Target, the CRISPR type III-B protein Cmr5 from Cyanobacteriota: MAWESYKLDQEAHDLVVKYRDKKDALNQAYKMRVAVAYGLERFWGEQFRLVKDRDKADYWRDTWKALVKIMANAGVKIPNDNVSSDDTAAIKIMANKLWEFPVEQRKVAIAVLTQLCDSMVWWTQRYKPTKNNGNNGGEEDE

Starting design, a 71-residue minibinder: NEEERELRRFLQSMIDEPPNMSEEDFEDFIDELYYLINNAPGGVFGGVPAKDFKSYIKRIIKAYKEKIASQ

Backbone model:
């Protein structure tokens, strides 16, 4: 458990670093933390709602992949079919796998995803620059 | 339950340390919070009436506005 917790914090940090320079996508971590409360199916599906914003959709998908990786190390296989947003049949198949996912394993996966997203929010709060109203013009000090 | 407690803890943390984002991004975040709460199956979220979470949202908005006003 302690080793998995360390790996979880490392995964969260790597995700935030990857998306830090994609300003519009970085704030998705807050929405991800909220969406965990809806469960696995809705969390997984958000990438398809965001298909027109590639960076946001990619962040949600990468976060799901991180969950899959963490859970695989614990011996739990989370469904992660490669699904195109325009393939309605494949989306339905994947959603059904998530709806049928065993309750005990689903509870563990949700707990892990919650911890992952909490860590991502924590890192996001740390990497945002502190703005000073007088210092938007501070670039002139160069 | 544990999911409900963790959601309350998260929402409280957003009151204590409001997100540092533009007003536009913040309004979008708040809209997402209301959407998730308002569309909770059976009017509950994590086994708790969804309306109970709306007070946290109002407090987050107040905290964010106070932060922006103090800048």

The site was largely helical. Target residues Y30, V34, A37, Y38 and V121 offered nonpolar surface, accompanied by charged K31, R33 and D118 and a polar stretch from Q125 to K128. The binder met it with two helices and their adjoining loops. All structures and binding effects described here were computed, not measured. Each trial began from the best design so far, called the working design.

## Trial 1: F10D

F10, in binder helix 1, lay against target R33, V34 and V121. Should the binder carry F10D, its affinity was predicted to fall sharply. No reliable pose emerged, probably because a small, charged aspartate could not cover the surface the ring had occupied. F10 stayed.

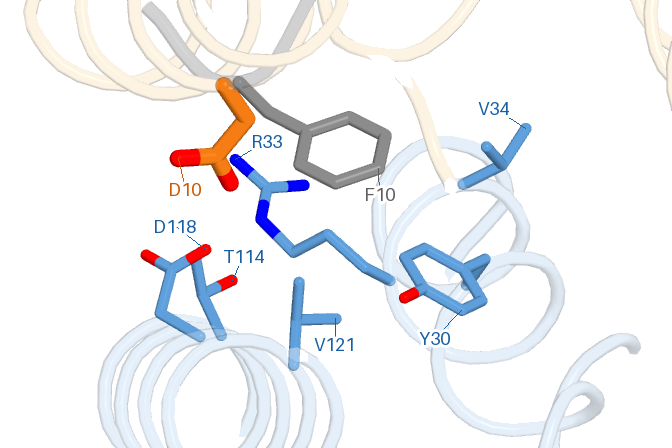
F10D laid onto the earlier pose, with the old side chain gray, the new one orange, and target residues including R33, V34 and V121 blue. Each close-up shows one of several predicted models, with close polar atoms joined by dashes; the text follows the consensus of the predictions, so the two can differ.

## Trial 2: F10Q

F10Q replaced the same ring with a neutral amide. Predicted affinity worsened. Of the ring's partners, glutamine kept only target R33, and the pose shifted, separating binder M14 from target Y30. Avoiding a charge was apparently not enough to replace nonpolar bulk.

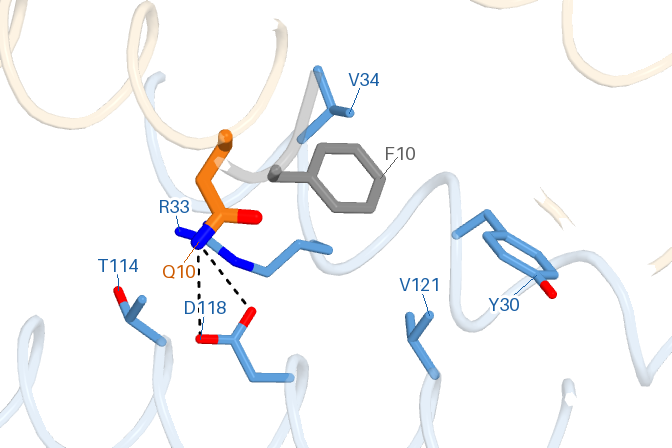
F10Q among target Y30, R33, V34 and V121.

## Trial 3: E17Q/N20T/F29Y/Q71V

In the binder's first loop, E17 made a backbone hydrogen bond with target Q125, and N20 grazed Q125, K128 and P129. Binder F29, in helix 2, met target Y30, while Q71 had no steady partner. With E17Q/N20T/F29Y/Q71V in place, modelled binding fell.

Binder Y29 reached target K31 as well as Y30, but Q17 lost the hydrogen bond and T20 made only glancing contacts. The lost bond may have mattered, though no mutation was isolated.

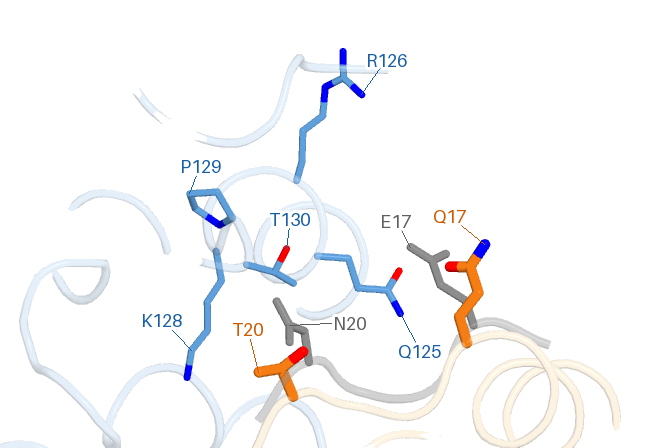
N20T and E17Q near target Q125, K128 and P129.

## Trial 4: F45L

F45, in the loop after binder helix 2, rested on target Y38. For the binder carrying F45L, predicted association was strongly favored over the working design, and the mutation was carried forward.

L45 itself held no steady contact. The pose shifted, bringing binder Y35 onto target Y38 and binder L36 onto target A37, while contacts including binder F10 with target V34 lapsed. The gain may have come from this reseating.

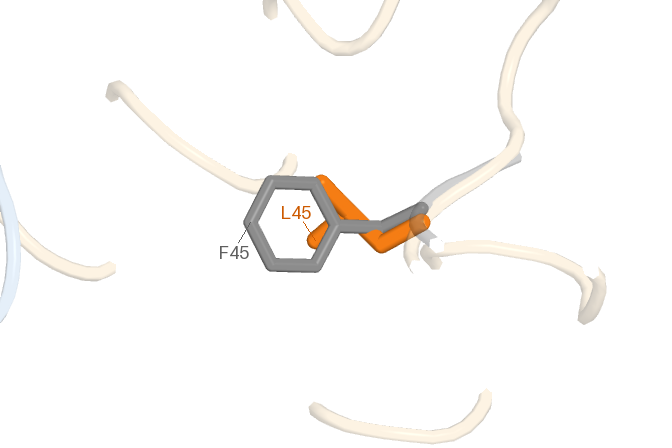
F45L, with the old binder laid onto the new pose and no target residue near enough to draw.

## Trial 5: F10K/L36I

Binder F10 now touched target R33 and V121, and L36 in helix 2 covered target V34, A37 and Y38. Should the binder carry F10K/L36I, its affinity was expected to drop steeply. The complex could not be placed with confidence. Earlier losses at position 10 made lysine the likelier cause, although L36I may have contributed.

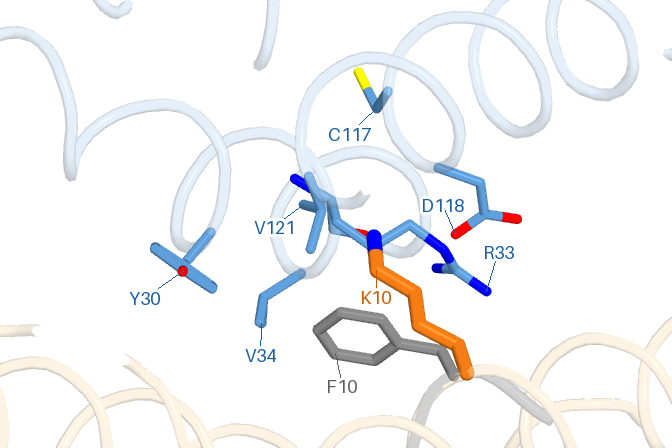
F10K laid onto the earlier pose, near target R33, V34 and V121.

## Trial 6: E6S/L7M

E6S/L7M altered helix 1, where E6 made a backbone hydrogen bond with target R33 and L7 only brushed that residue. Predicted affinity improved, and both mutations were kept.

S6 added a further hydrogen bond to R33, M7 lightly touched target R33, V34 and A37, and binder F10 regained target V34. Removing a negative charge near target D118 plausibly helped, but the two mutations were not separated.

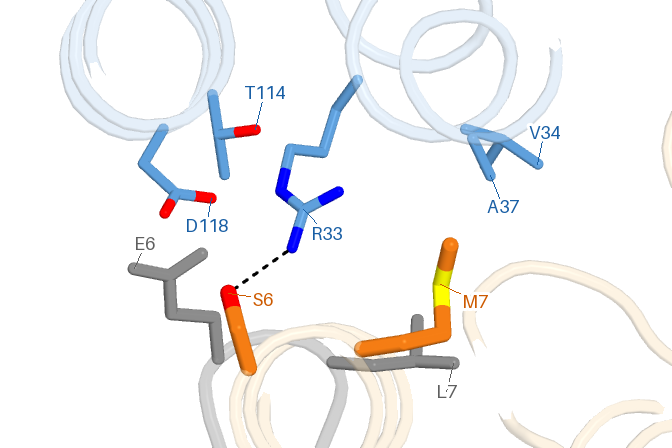
E6S and L7M beside target R33, V34, A37 and D118.

## Trial 7: S6E/P19N/N20T/P41W

Binder S6 bonded to target R33, and P19 leaned on target Y30. Binder N20 now hydrogen-bonded with target Q125, K128 and P129, while P41 had no steady contact. With S6E/P19N/N20T/P41W in place, computed binding fell.

E6 put an acid back beside target D118, and T20 lost the asparagine's bonds. Either could have outweighed the new hydrogen bond from binder N19 to target Y30. W41 found no partner.

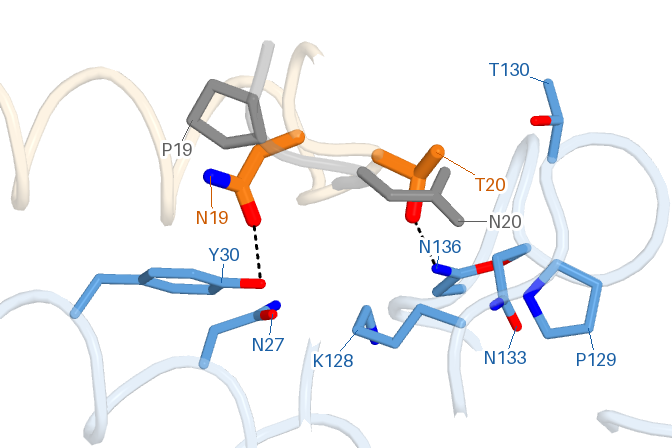
N20T and P19N with target N27, Y30, K128 and P129.

## Trial 8: K67W

K67, in binder helix 3, just reached target Q125. For the binder carrying K67W, predicted association was on par with the working design, which was retained. Tryptophan made no lasting contact, suggesting a peripheral position.

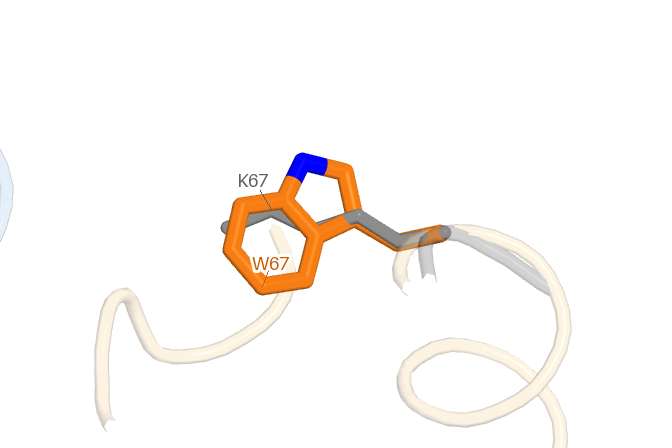
K67W, with the old binder laid onto the new pose and no target residue within drawing range.

## Trial 9: N20W/L33V/A40V/L45I

Binder N20 held its bonds around target K128, L33 contacted target V34, and A40 made a backbone hydrogen bond with target Y38. Binder L45 had by now settled against target A37 and Y38. Should the binder carry N20W/L33V/A40V/L45I, its affinity was predicted to fall.

W20 lay against K128 without the hydrogen bonds, V33 and V40 made only faint contact, and I45 had no steady partner. Several small losses may have added up.

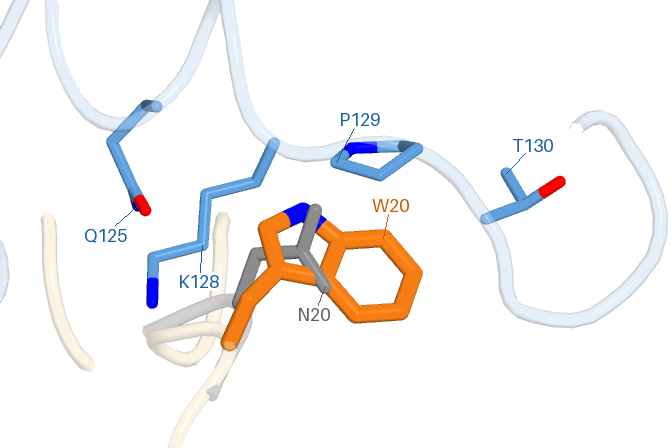
N20W beside target Q125, K128, P129 and T130.

## Trial 10: F10E/M21H/Y35D/G46M

F10E/M21H/Y35D/G46M removed the ring facing target R33, V34 and V121 and the loop methionine against target N27 and Y30. Binder Y35 and G46 had only skimmed target R42 and A37, respectively. Predicted affinity worsened greatly, and no dependable pose remained. This fitted the other polar replacements of F10, though the accompanying mutations could have shared the blame.

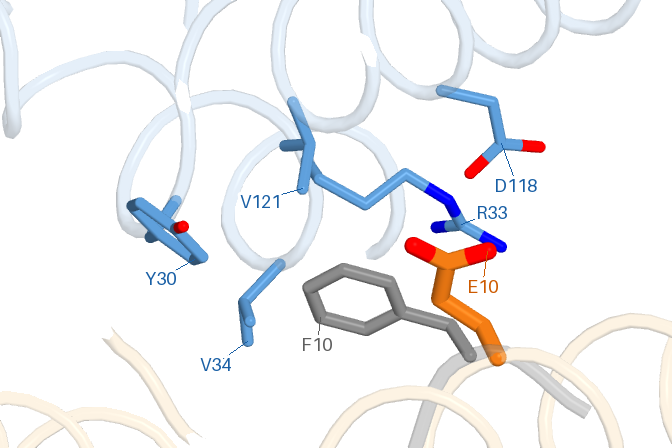
F10E laid onto the earlier pose, near target R33, V34, D118 and V121.

## Trial 11: L45F

Binder L45 contacted target A37 and Y38. With the reversion L45F in place, modelled binding stayed level, and the working design kept leucine.

The ring met target V34 and A37, while binder L36 and A40 lost their backbone hydrogen bonds with target Y38. Leucine's large advantage in trial 4 therefore seemed to depend on the surrounding sequence and pose.

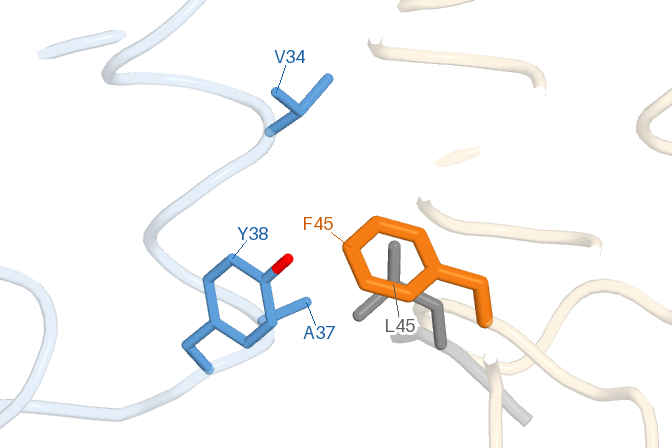
L45F against target V34, A37 and Y38.

## Trial 12: E27Q/L36A/L45F/K67W

In binder helix 2, E27 had no steady contact, whereas L36 touched target V34 and Y38. Binder L45 lay on target A37 and Y38, and K67 grazed target Q125. For the binder carrying E27Q/L36A/L45F/K67W, predicted association was favored over the working design, and all four mutations were carried forward.

A36 scarcely reached Y38, but F45 spanned target V34, A37 and Y38, and binder F29 gained V34. Q27 and W67 had no steady partners. Since L45F and K67W had each been neutral alone, the smaller alanine may have made room for the rings, although an effect of E27Q could not be excluded.

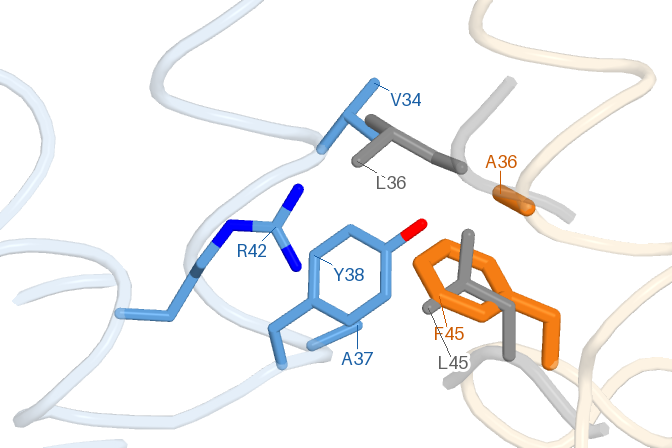
L45F and L36A with target V34, A37, Y38 and R42.

## Trial 13: R9S/E17S

Binder R9, in helix 1, lightly touched target D118, and E17 now formed a salt bridge with target R126. Should the binder carry R9S/E17S, its affinity was expected to hold steady, and the pair was not adopted.

S9 made no steady contact. S17 met target Q125, and binder S13 gained hydrogen bonds to the same residue, perhaps offsetting the lost bridge.

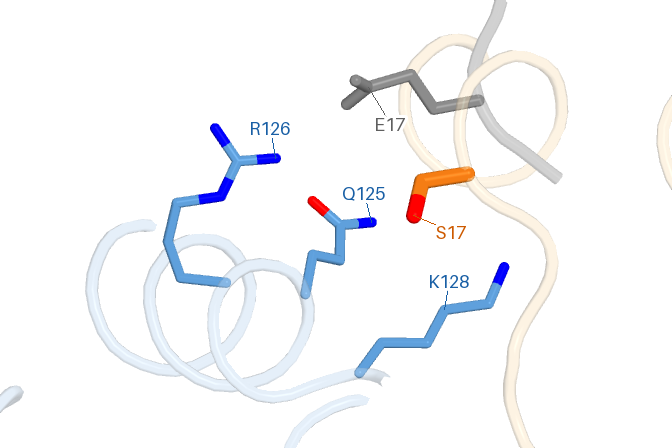
E17S near target Q125, R126 and K128.

## Trial 14: M21L

M21L changed the loop residue lying against target N27 and Y30. Predicted affinity was maintained, and M21 stayed. Leucine preserved both contacts, as might be expected of a similarly sized nonpolar side chain. Binder N20 gained hydrogen bonds while F10 and F29 lost some packing, possibly an even trade.

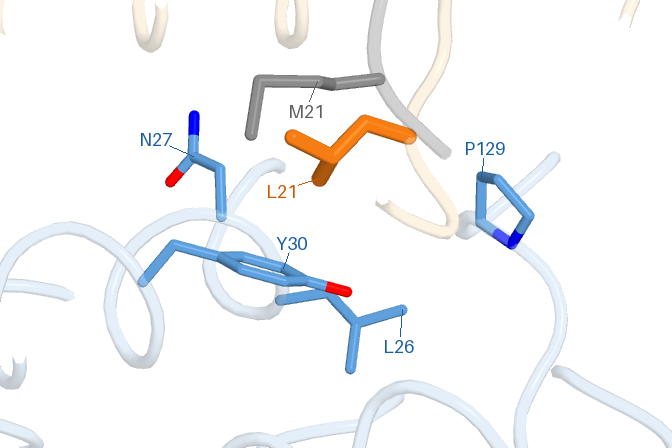
M21L beside target L26, N27, Y30 and P129.

## Trial 15: S6A/M14L/F29I/G46A

Binder S6 hydrogen-bonded to target R33 and D118. M14 touched target Y30, F29 covered target Y30, K31 and V34, and G46 skimmed target A37. With S6A/M14L/F29I/G46A in place, computed binding stayed level, leaving the working design unchanged.

A6 made a backbone hydrogen bond with R33, L14 and I29 still met Y30, and A46 remained marginal. Target V34 lost contact with binder positions 10 and 29. The serine hydroxyl appeared dispensable, at least in this combination.

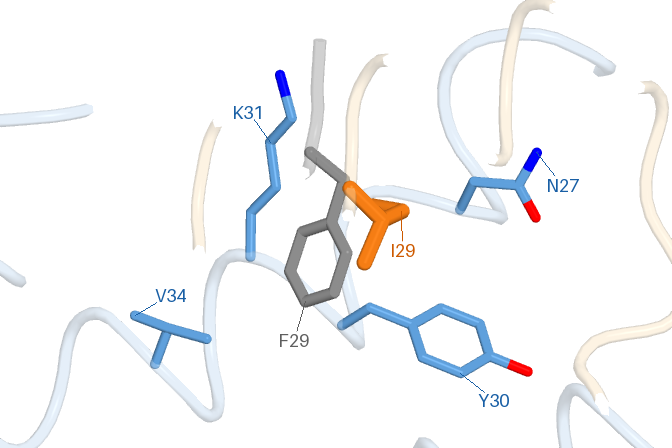
F29I among target N27, Y30, K31 and V34.

## Trial 16: E17D

Binder E17 paired with target R126. For the binder carrying E17D, predicted association matched that of the working design, so E17 remained. The shorter acid formed salt bridges with target R126 and K128 and touched Q125. The extra pairing may have added little because water competes well for exposed charges.

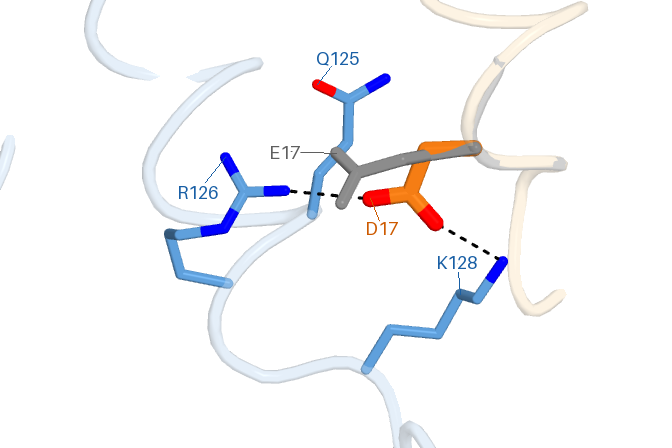
E17D near target Q125, R126 and K128, with the old binder laid onto the new pose.

## Trial 17: S6E/P18T/N20M/G46W

Binder S6 bonded to target R33 and D118, and P18 made a backbone hydrogen bond with target Q125. Binder N20 lightly touched target N27, Q125, K128 and P129, and G46 brushed target A37. Should the binder carry S6E/P18T/N20M/G46W, its affinity was predicted to fall sharply.

E6 faced the like charge of D118, and T18 lost steady contact. These costs probably outweighed the new packing of M20 against target K128 and P129 and of W46 against target V36 and A37, though no single cause was isolated.

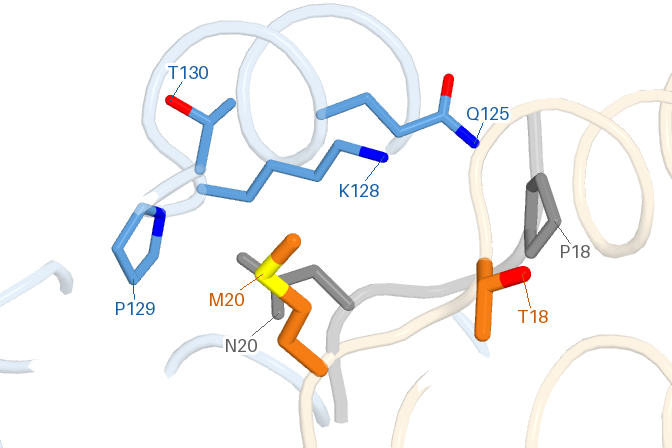
N20M and P18T beside target Q125, K128, P129 and T130.

## The resulting design

The best design overall came from trial 12: NEEERSMRRFLQSMIDEPPNMSEEDFQDFIDELYYAINNAPGGVFGGVPAKDFKSYIKRIIKAYKEWIASQ

It differed from the start by E6S/L7M/E27Q/L36A/K67W, position 45 having returned to phenylalanine. It was predicted to bind far better than the start, with a confidently modelled interface.

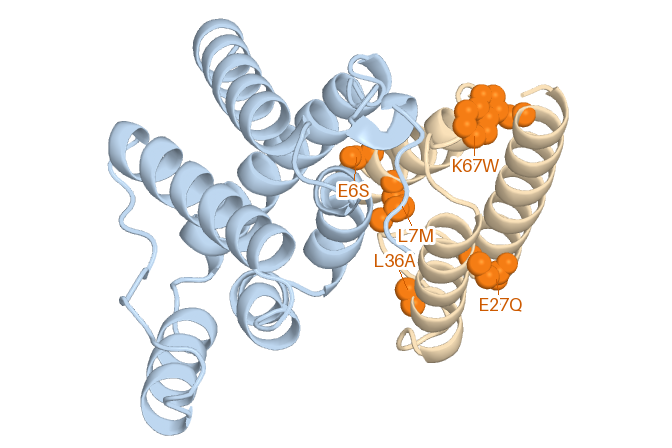
The whole final complex, with the target pale blue, the binder pale orange and side chains that differ from the start as orange spheres.

The predictions favored nonpolar cover over target Y30, V34, A37, Y38 and V121. Binder F10 was the clearest requirement, since every variant with a polar or charged residue there fared worse. Binder M14, P19, M21 and F29 surrounded target Y30, with leucine tolerated at 14 and 21 and isoleucine at 29. Position 45 accepted leucine or phenylalanine depending on context, and the best design paired the ring with a small residue at 36.

At the polar edges, the predictions favored a small, neutral residue at binder position 6, near target R33 and D118. Binder D28 and E32 paired with target K31, though neither was varied, and position 17 tolerated either acid or serine. The main thing to avoid was a polar replacement for F10. On the weaker evidence of combined mutations, the predictions also disfavored an acid at position 6 and changes to the binder's P18 to N20 loop segment.